The binder covers a stretch of β-sheet on LptC, a periplasmic protein that helps carry lipopolysaccharide toward the bacterial outer membrane. The surface offers a strand edge with free backbone groups and, beside it, a patch of nonpolar side chains.

Target sequence: MKYFLIASLFLFISCDKKTDEINKLFYSTNRPMEVAKNIDMIYSDSARILFRMESPILRTLKNDKDKIIEYPQGIKISFLDNNKNANSWLVADRAINKIRQKQFIVRGNVKLFNNKNDKLETSELIWDEKEEILKTNKFVKFTSPDKGDTIYGYGFESNKDFTEFEIKNRLSGKVVEDIIKDIK

Starting binder, a 68-residue miniprotein: SLLEIEVLGINIALSKDDKPEEEKKSEDGKYTIKIYNLEKGKYKIKVYLYYDKDGNFVKIRLEITKLN

Backbone model:
Amino acid sequence: MKYFLIASLFLFISCDKKTDEINKLFYSTNRPMEVAKNIDMIYSDSARILFRMESPILRTLKNDKDKIIEYPQGIKISFLDNNKNANSWLVADRAINKIRQKQFIVRGNVKLFNNKNDKLETSELIWDEKEEILKTNKFVKFTSPDKGDTIYGYGFESNKDFTEFEIKNRLSGKVVEDIIKDIK
Amino acid sequence: SLLEIEVLGINIALSKDDKPEEEKKSEDGKYTIKIYNLEKGKYKIKVYLYYDKDGNFVKIRLEITKLN
Repeated sequence: MKYFLIASLFLFISCDKKTDEINKLFYSTNRPMEVAKNIDMIYSDSARILFRMESPILRTLKNDKDKIIEYPQGIKISFLDNNKNANSWLVADRAINKIRQKQFIVRGNVKLFNNKNDKLETSELIWDEKEEILKTNKFVKFTSPDKGDTIYGYGFESNKDFTEFEIKNRLSGKVVEDIIKDIK
Repeated sequence: SLLEIEVLGINIALSKDDKPEEEKKSEDGKYTIKIYNLEKGKYKIKVYLYYDKDGNFVKIRLEITKLN
């Protein structure tokens, strides 16, 4: 009898998993959490529109040594011209902004693409504000429909507009062929 | 506080005592929008807070302009 009632109570706990995930975001640190939902931001400098940023969750984590802004549920950045038209985009599964290091780091299914459908895919991309470059040392896949090229490599650097870029350690056709055979 | 976030190294804070400069309905009528204008150093910041019909916070829109 007693064990039957305990088993029945256990079934009611599983219904609020989505609520529990949201509560974890509010209680994840020893410091007050600063959370915003469904952020849509446009940033301009002197009358020039620079970019739009969209994210489902922004979370601020502060301590005496570090200031970190987290985007744990995805991010989309649109790089804009002065007519508010987007010419290139960056999307990723999550991001962190290390404010004091002046770095913006995106991770997970990272895609950087432009209106010519040139696309860079990687696991991590870093915007270095001091150097004003986008970079990674990770494996990258680059495609360009206009050039008919698919290029694989380790490492990438670009300006923010994805108009001037370099793939650093390009893999040869034989090395790429061997990698593809091992996956299959 | 009503809002305390940081974005791009800019601290944006609103208390419950801050009054919106404008309050309106969204064009589709689904949201109440409270609009605040802030200045912080070289920045002008326009904050749009969206609330559903039940008064729950739904969305934040920011317009940040660096002057100079």

The binder's sixth strand pairs with the target from N38 to S46, while its first strand and the following loop lie over the neighboring side chains. All structures and binding outcomes here come from computation, not measurement. Each trial alters the binder and is compared with the incumbent, the best design so far.

In what direction, if any, would L62K move predicted binding? Sharply downward. Binder L62, in the sixth strand, rests against target M41 while its backbone hydrogen-bonds to D40 and I42. With lysine, no reliable bound arrangement emerges, plausibly because a charged group is costly to bury beside methionine.

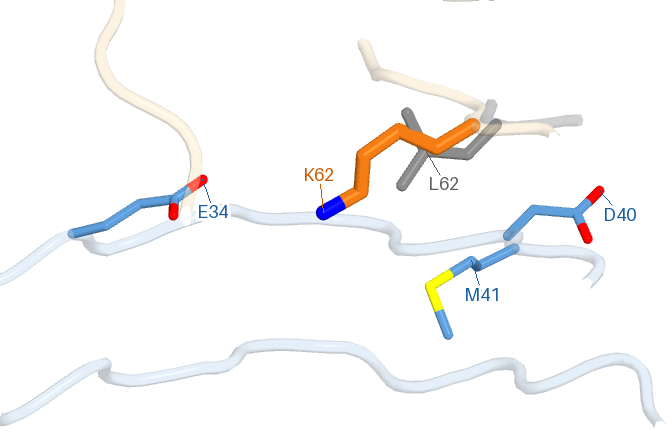
L62K near target E34, D40 and M41, with the old side chain gray, the new one orange and target residues blue. The close-ups each come from a single predicted structure, whose polar contacts are dashed; the text goes by what most predictions agree on, which may be fewer bonds.

Is the T65A variant a weaker or stronger partner in the prediction? Apparently neither. Binder T65, further along that strand, leans on target S44, which alanine only grazes. Elsewhere, binder E4 gains a salt bridge to target K62. The threonine contact seems dispensable, and the incumbent stays.

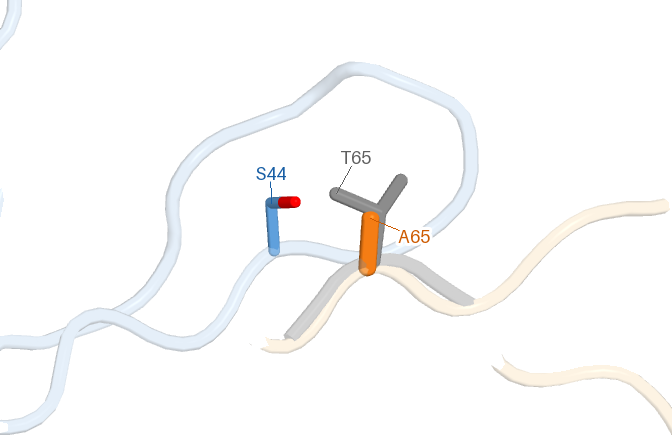
T65A beside target S44.

Does the E6R variant retain less predicted affinity than the incumbent? Yes, it retains less. Binder E6, in the first strand, lies against target K67 and I69 and forms a salt bridge with the lysine. Arginine loses that pairing and only brushes I69, E34 and several residues from L58 to D64. Binder L8 gains contact with target F104, but this apparently cannot offset the charge reversal.

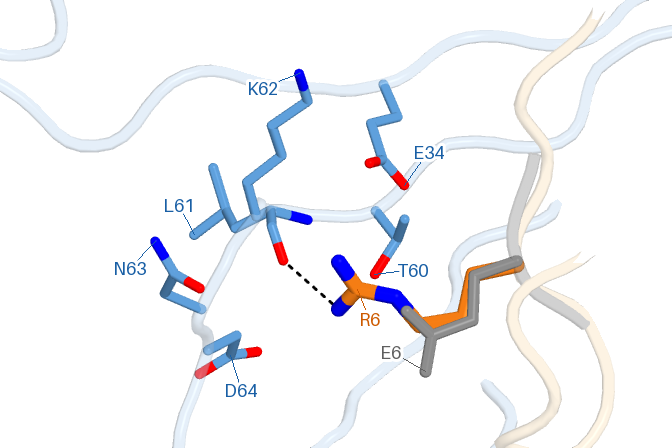
E6R with target E34, T60, L61, K62, N63 and D64, the old binder laid onto the new pose.

Which way, if at all, would I60W shift modelled binding? Steeply down. Binder I60 sits against target I39, and its backbone pairs with N38 and D40. The tryptophan variant has no dependable placement on the target. Its large ring system is probably too bulky for a site where two backbones must approach closely.

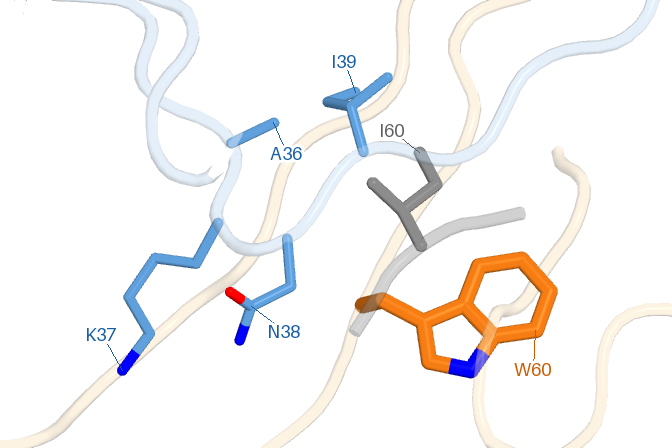
I60W with target A36, K37, N38 and I39, the variant laid onto the earlier design's pose.

Is K59E+L62N expected to make a weaker or stronger partner? Much weaker, it appears. In the incumbent, binder K59 touches target N38 and binder L62 covers target M41; the variant cannot be placed with confidence. Putting a polar amide beside methionine is a plausible cause, though the charge reversal at 59 may also contribute.

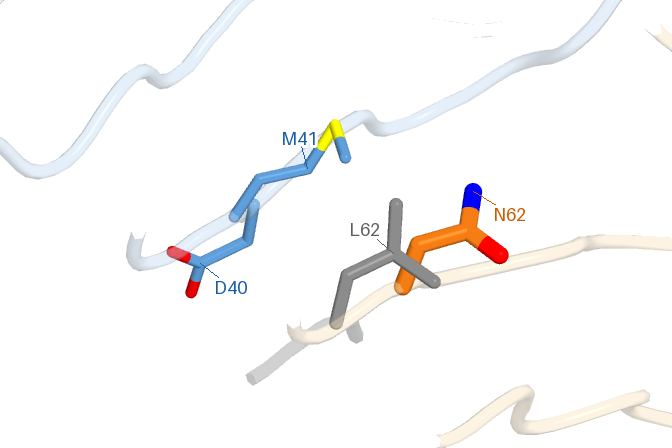
The L62N substitution near target D40 and M41.

Does N68Q leave the binder with less computed affinity? No, about the same. The binder's terminal N68 skims target S46, and the longer glutamine skims both D45 and S46. Neither amide engages firmly, which may explain the indifference. The incumbent stays.

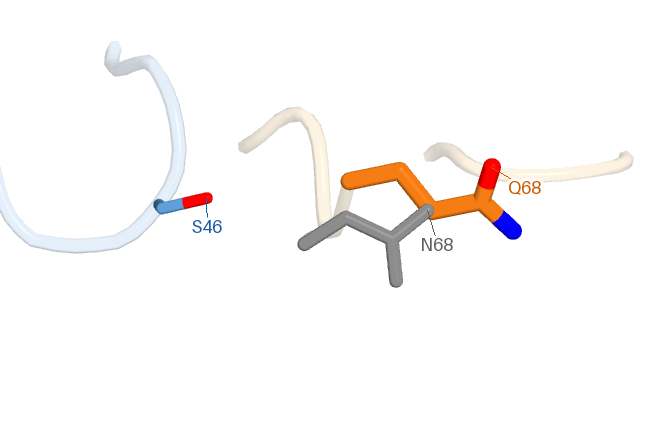
N68Q beside target S46.

In what direction would I64M move predicted binding, if any? Downward. Binder I64 nestles against target M41 and Y43. Methionine keeps the backbone hydrogen bonds to I42 and S44 and still meets M41, but loses the tyrosine. Being nonpolar seems insufficient here: branched isoleucine, which also favors strands, probably fits better than a flexible, unbranched chain.

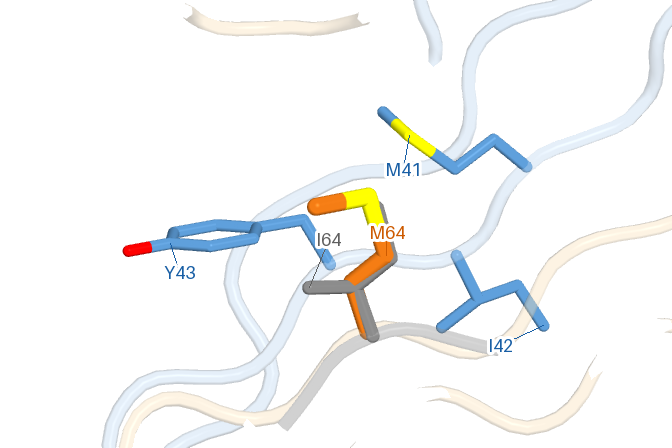
I64M with target M41, I42 and Y43.

Does L62S yield a weaker or stronger partner in the model? A far weaker one. Serine preserves the backbone bonds to target D40 and I42 but gives up leucine's contact with M41, and binder Y43 also parts from target Y43. Together with the lysine and asparagine variants, this suggests that position 62 needs a substantial nonpolar side chain as well as strand pairing.

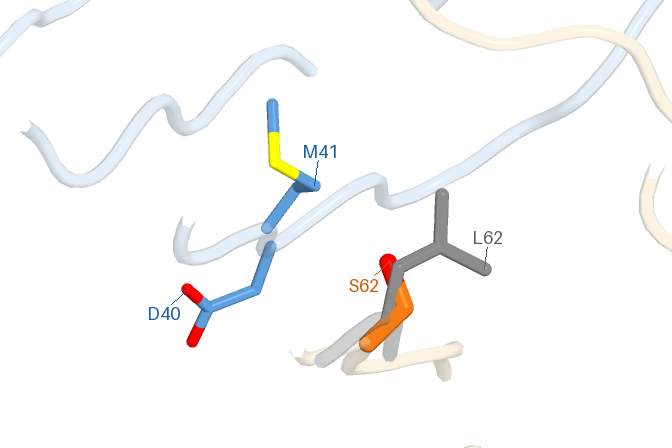
L62S near target D40 and M41.

Does the L8N variant retain less predicted affinity than the incumbent? Yes, far less. Binder L8, in the loop after the first strand, fits against target M41, Y43 and F51. Asparagine makes only glancing contact with these and with I69, N97 and I99. Although similar in size to leucine, its polar amide is presumably a poor match for this oily, aromatic patch.

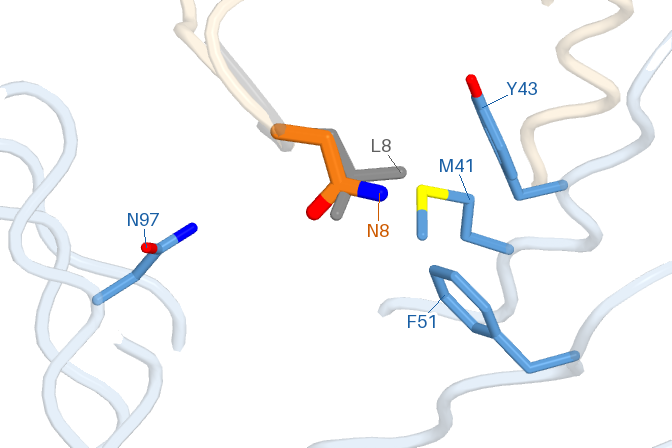
L8N with target M41, Y43, F51 and N97.

Where, if anywhere, would F57V take modelled binding? Upward. Binder F57, in the loop before the sixth strand, just reaches target K37, while valine has no lasting target contact. Elsewhere, binder E4 gains a salt bridge to target K62, and binder K66 settles against target Y43. The local contacts do not explain the gain, which may be indirect. F57V is carried forward in the new incumbent.

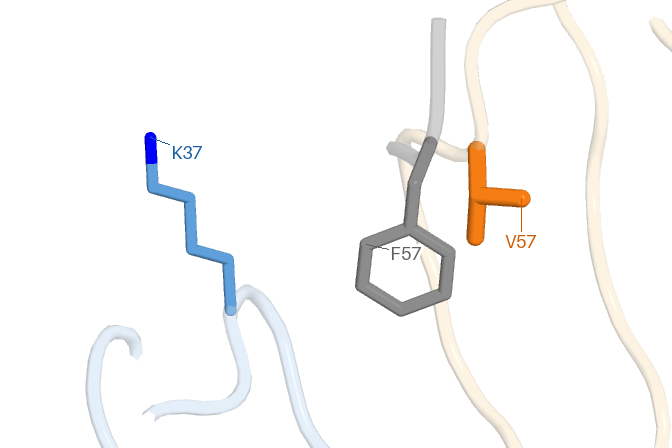
F57V near target K37.

Is V7I+I60V predicted to be a weaker or stronger partner? Stronger, it appears. In the binder's first strand, I7 keeps valine's contacts with target M41 and L58 and extends to M53. At binder position 60, valine gives up target A36, keeps I39 and adds a backbone hydrogen bond with K37. Binder I5 now meets target L58, while binder K66 leaves target Y43. Fuller nonpolar coverage and closer strand pairing could both help, but neither substitution is tested alone. Both join F57V in the incumbent.

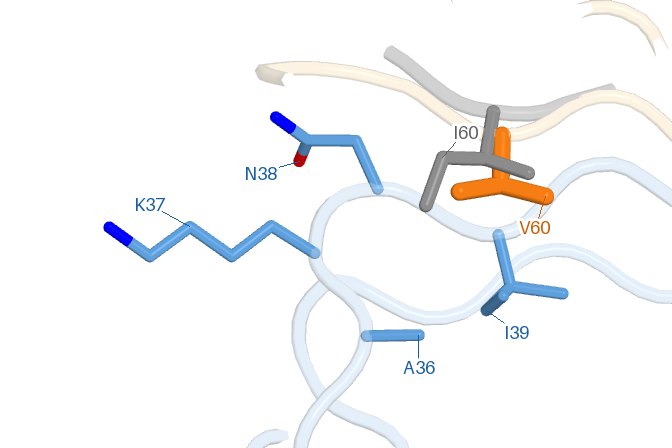
The I60V substitution with target A36, K37, N38 and I39.

Does K59W+I64Y hold less computed affinity than the incumbent? Yes, much less. Binder W59 touches target N38 as lysine does, and binder Y64 keeps isoleucine's contacts with target M41 and Y43 and its backbone bonds to I42 and S44. These unchanged contacts leave the drop unexplained. The bulky rings may strain the fit, but the blame cannot be assigned to either one.

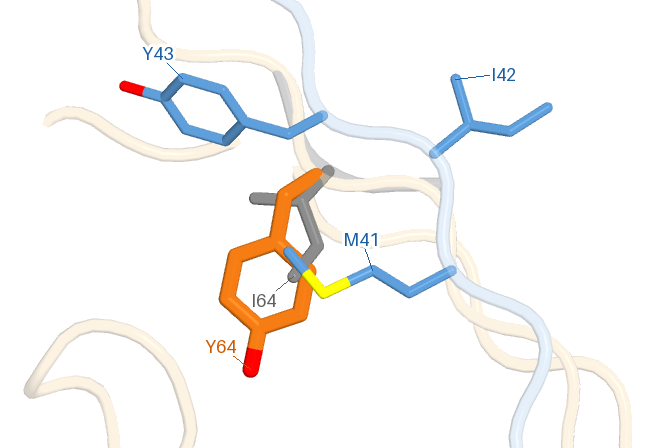
The I64Y substitution with target M41, I42 and Y43.

In what direction, if any, would Y43H move predicted binding? It stays about level. Binder Y43, in the fifth strand, lies against the target's own Y43. Histidine maintains that contact and adds a hydrogen bond to it. Either ring seems adequate, and the extra bond brings no evident benefit, so the incumbent stays.

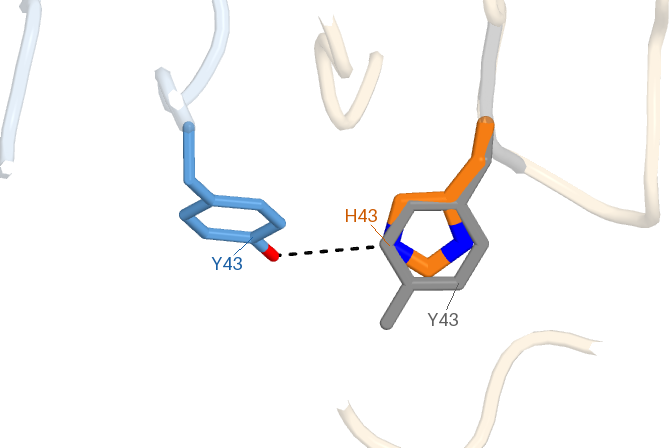
Binder Y43H beside target Y43.

Is the V60A variant a weaker or stronger partner, as modelled? Weaker. Alanine keeps the backbone bonds to target N38 and D40 but loses valine's bond with K37 and its contact with I39. Binder K66 regains target Y43 without making up the difference. With alanine apparently too small and tryptophan too large, position 60 seems to suit a compact, branched side chain.

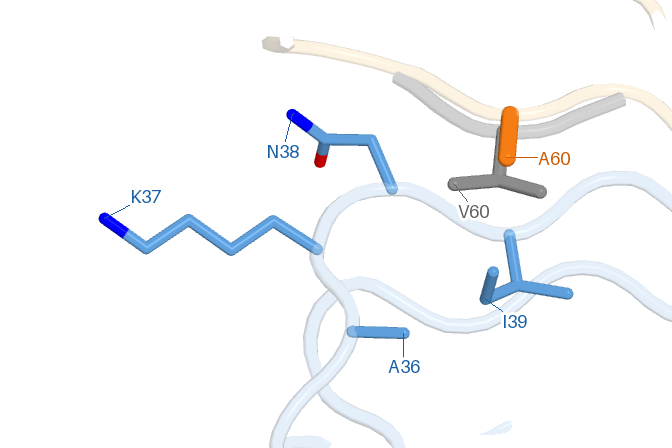
V60A with target A36, K37, N38 and I39.

Does E4N+K25L retain less predicted affinity? No, roughly the same. Binder E4, in the first strand, sits against the like-charged target E34; asparagine keeps the contact without the charge. Binder position 25, in the third strand, has no sustained target contact as lysine or leucine. Removing the apparent repulsion brings no net gain in this pairing, and neither substitution is kept.

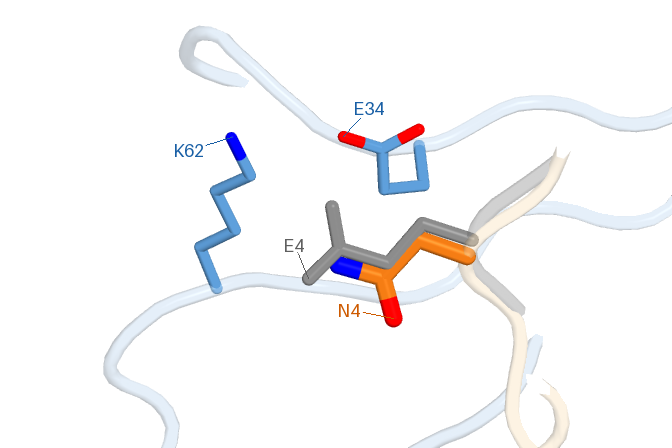
The E4N substitution near target E34 and K62.

Which way, if either, would V60K+I64S move computed binding? Far downward. In the incumbent, binder V60 meets target I39 and binder I64 meets target M41 and Y43; the variant finds no trustworthy binding position. Two nonpolar anchors give way to a charge and a small hydroxyl group, so either or both could be responsible.

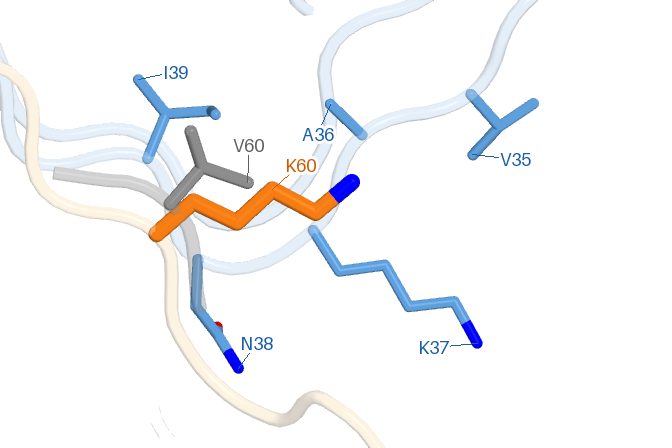
The V60K substitution with target V35, A36, K37, N38 and I39.

The best design overall carries V7I+F57V+I60V. It is predicted to bind far better than the starting binder, with a confidently modelled interface.

Final sequence: SLLEIEILGINIALSKDDKPEEEKKSEDGKYTIKIYNLEKGKYKIKVYLYYDKDGNVVKVRLEITKLN

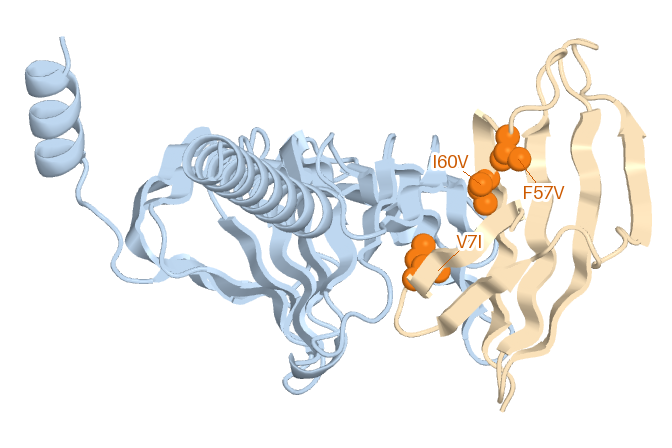
The whole final complex, target pale blue and binder pale orange, with side chains that differ from the start as orange spheres.

The predictions favor a binder that extends the target's sheet, pairing its backbone with target K37 through S46 by way of binder positions 58, 60, 62, 64 and 66. Along that strand, they favor a compact branched residue at 60 against target I39, leucine at 62 against M41, and isoleucine at 64 against M41 and Y43.

Next to the strand, they favor binder L8 on target M41, Y43 and F51, and an acidic residue at binder position 6 to meet target K67. Binder I7 extends the nonpolar coverage to target M53, though its benefit is seen only together with V60. Valine is preferred to phenylalanine at binder position 57, for uncertain reasons, while positions 4, 25, 43, 65 and 68 tolerate the changes tried.

The models disfavor polar or charged side chains at the binder's nonpolar anchors, especially 8 and 62, as well as arginine at 6, a very large or very small residue at 60, methionine at 64, and bulky aromatics at 59 and 64 together.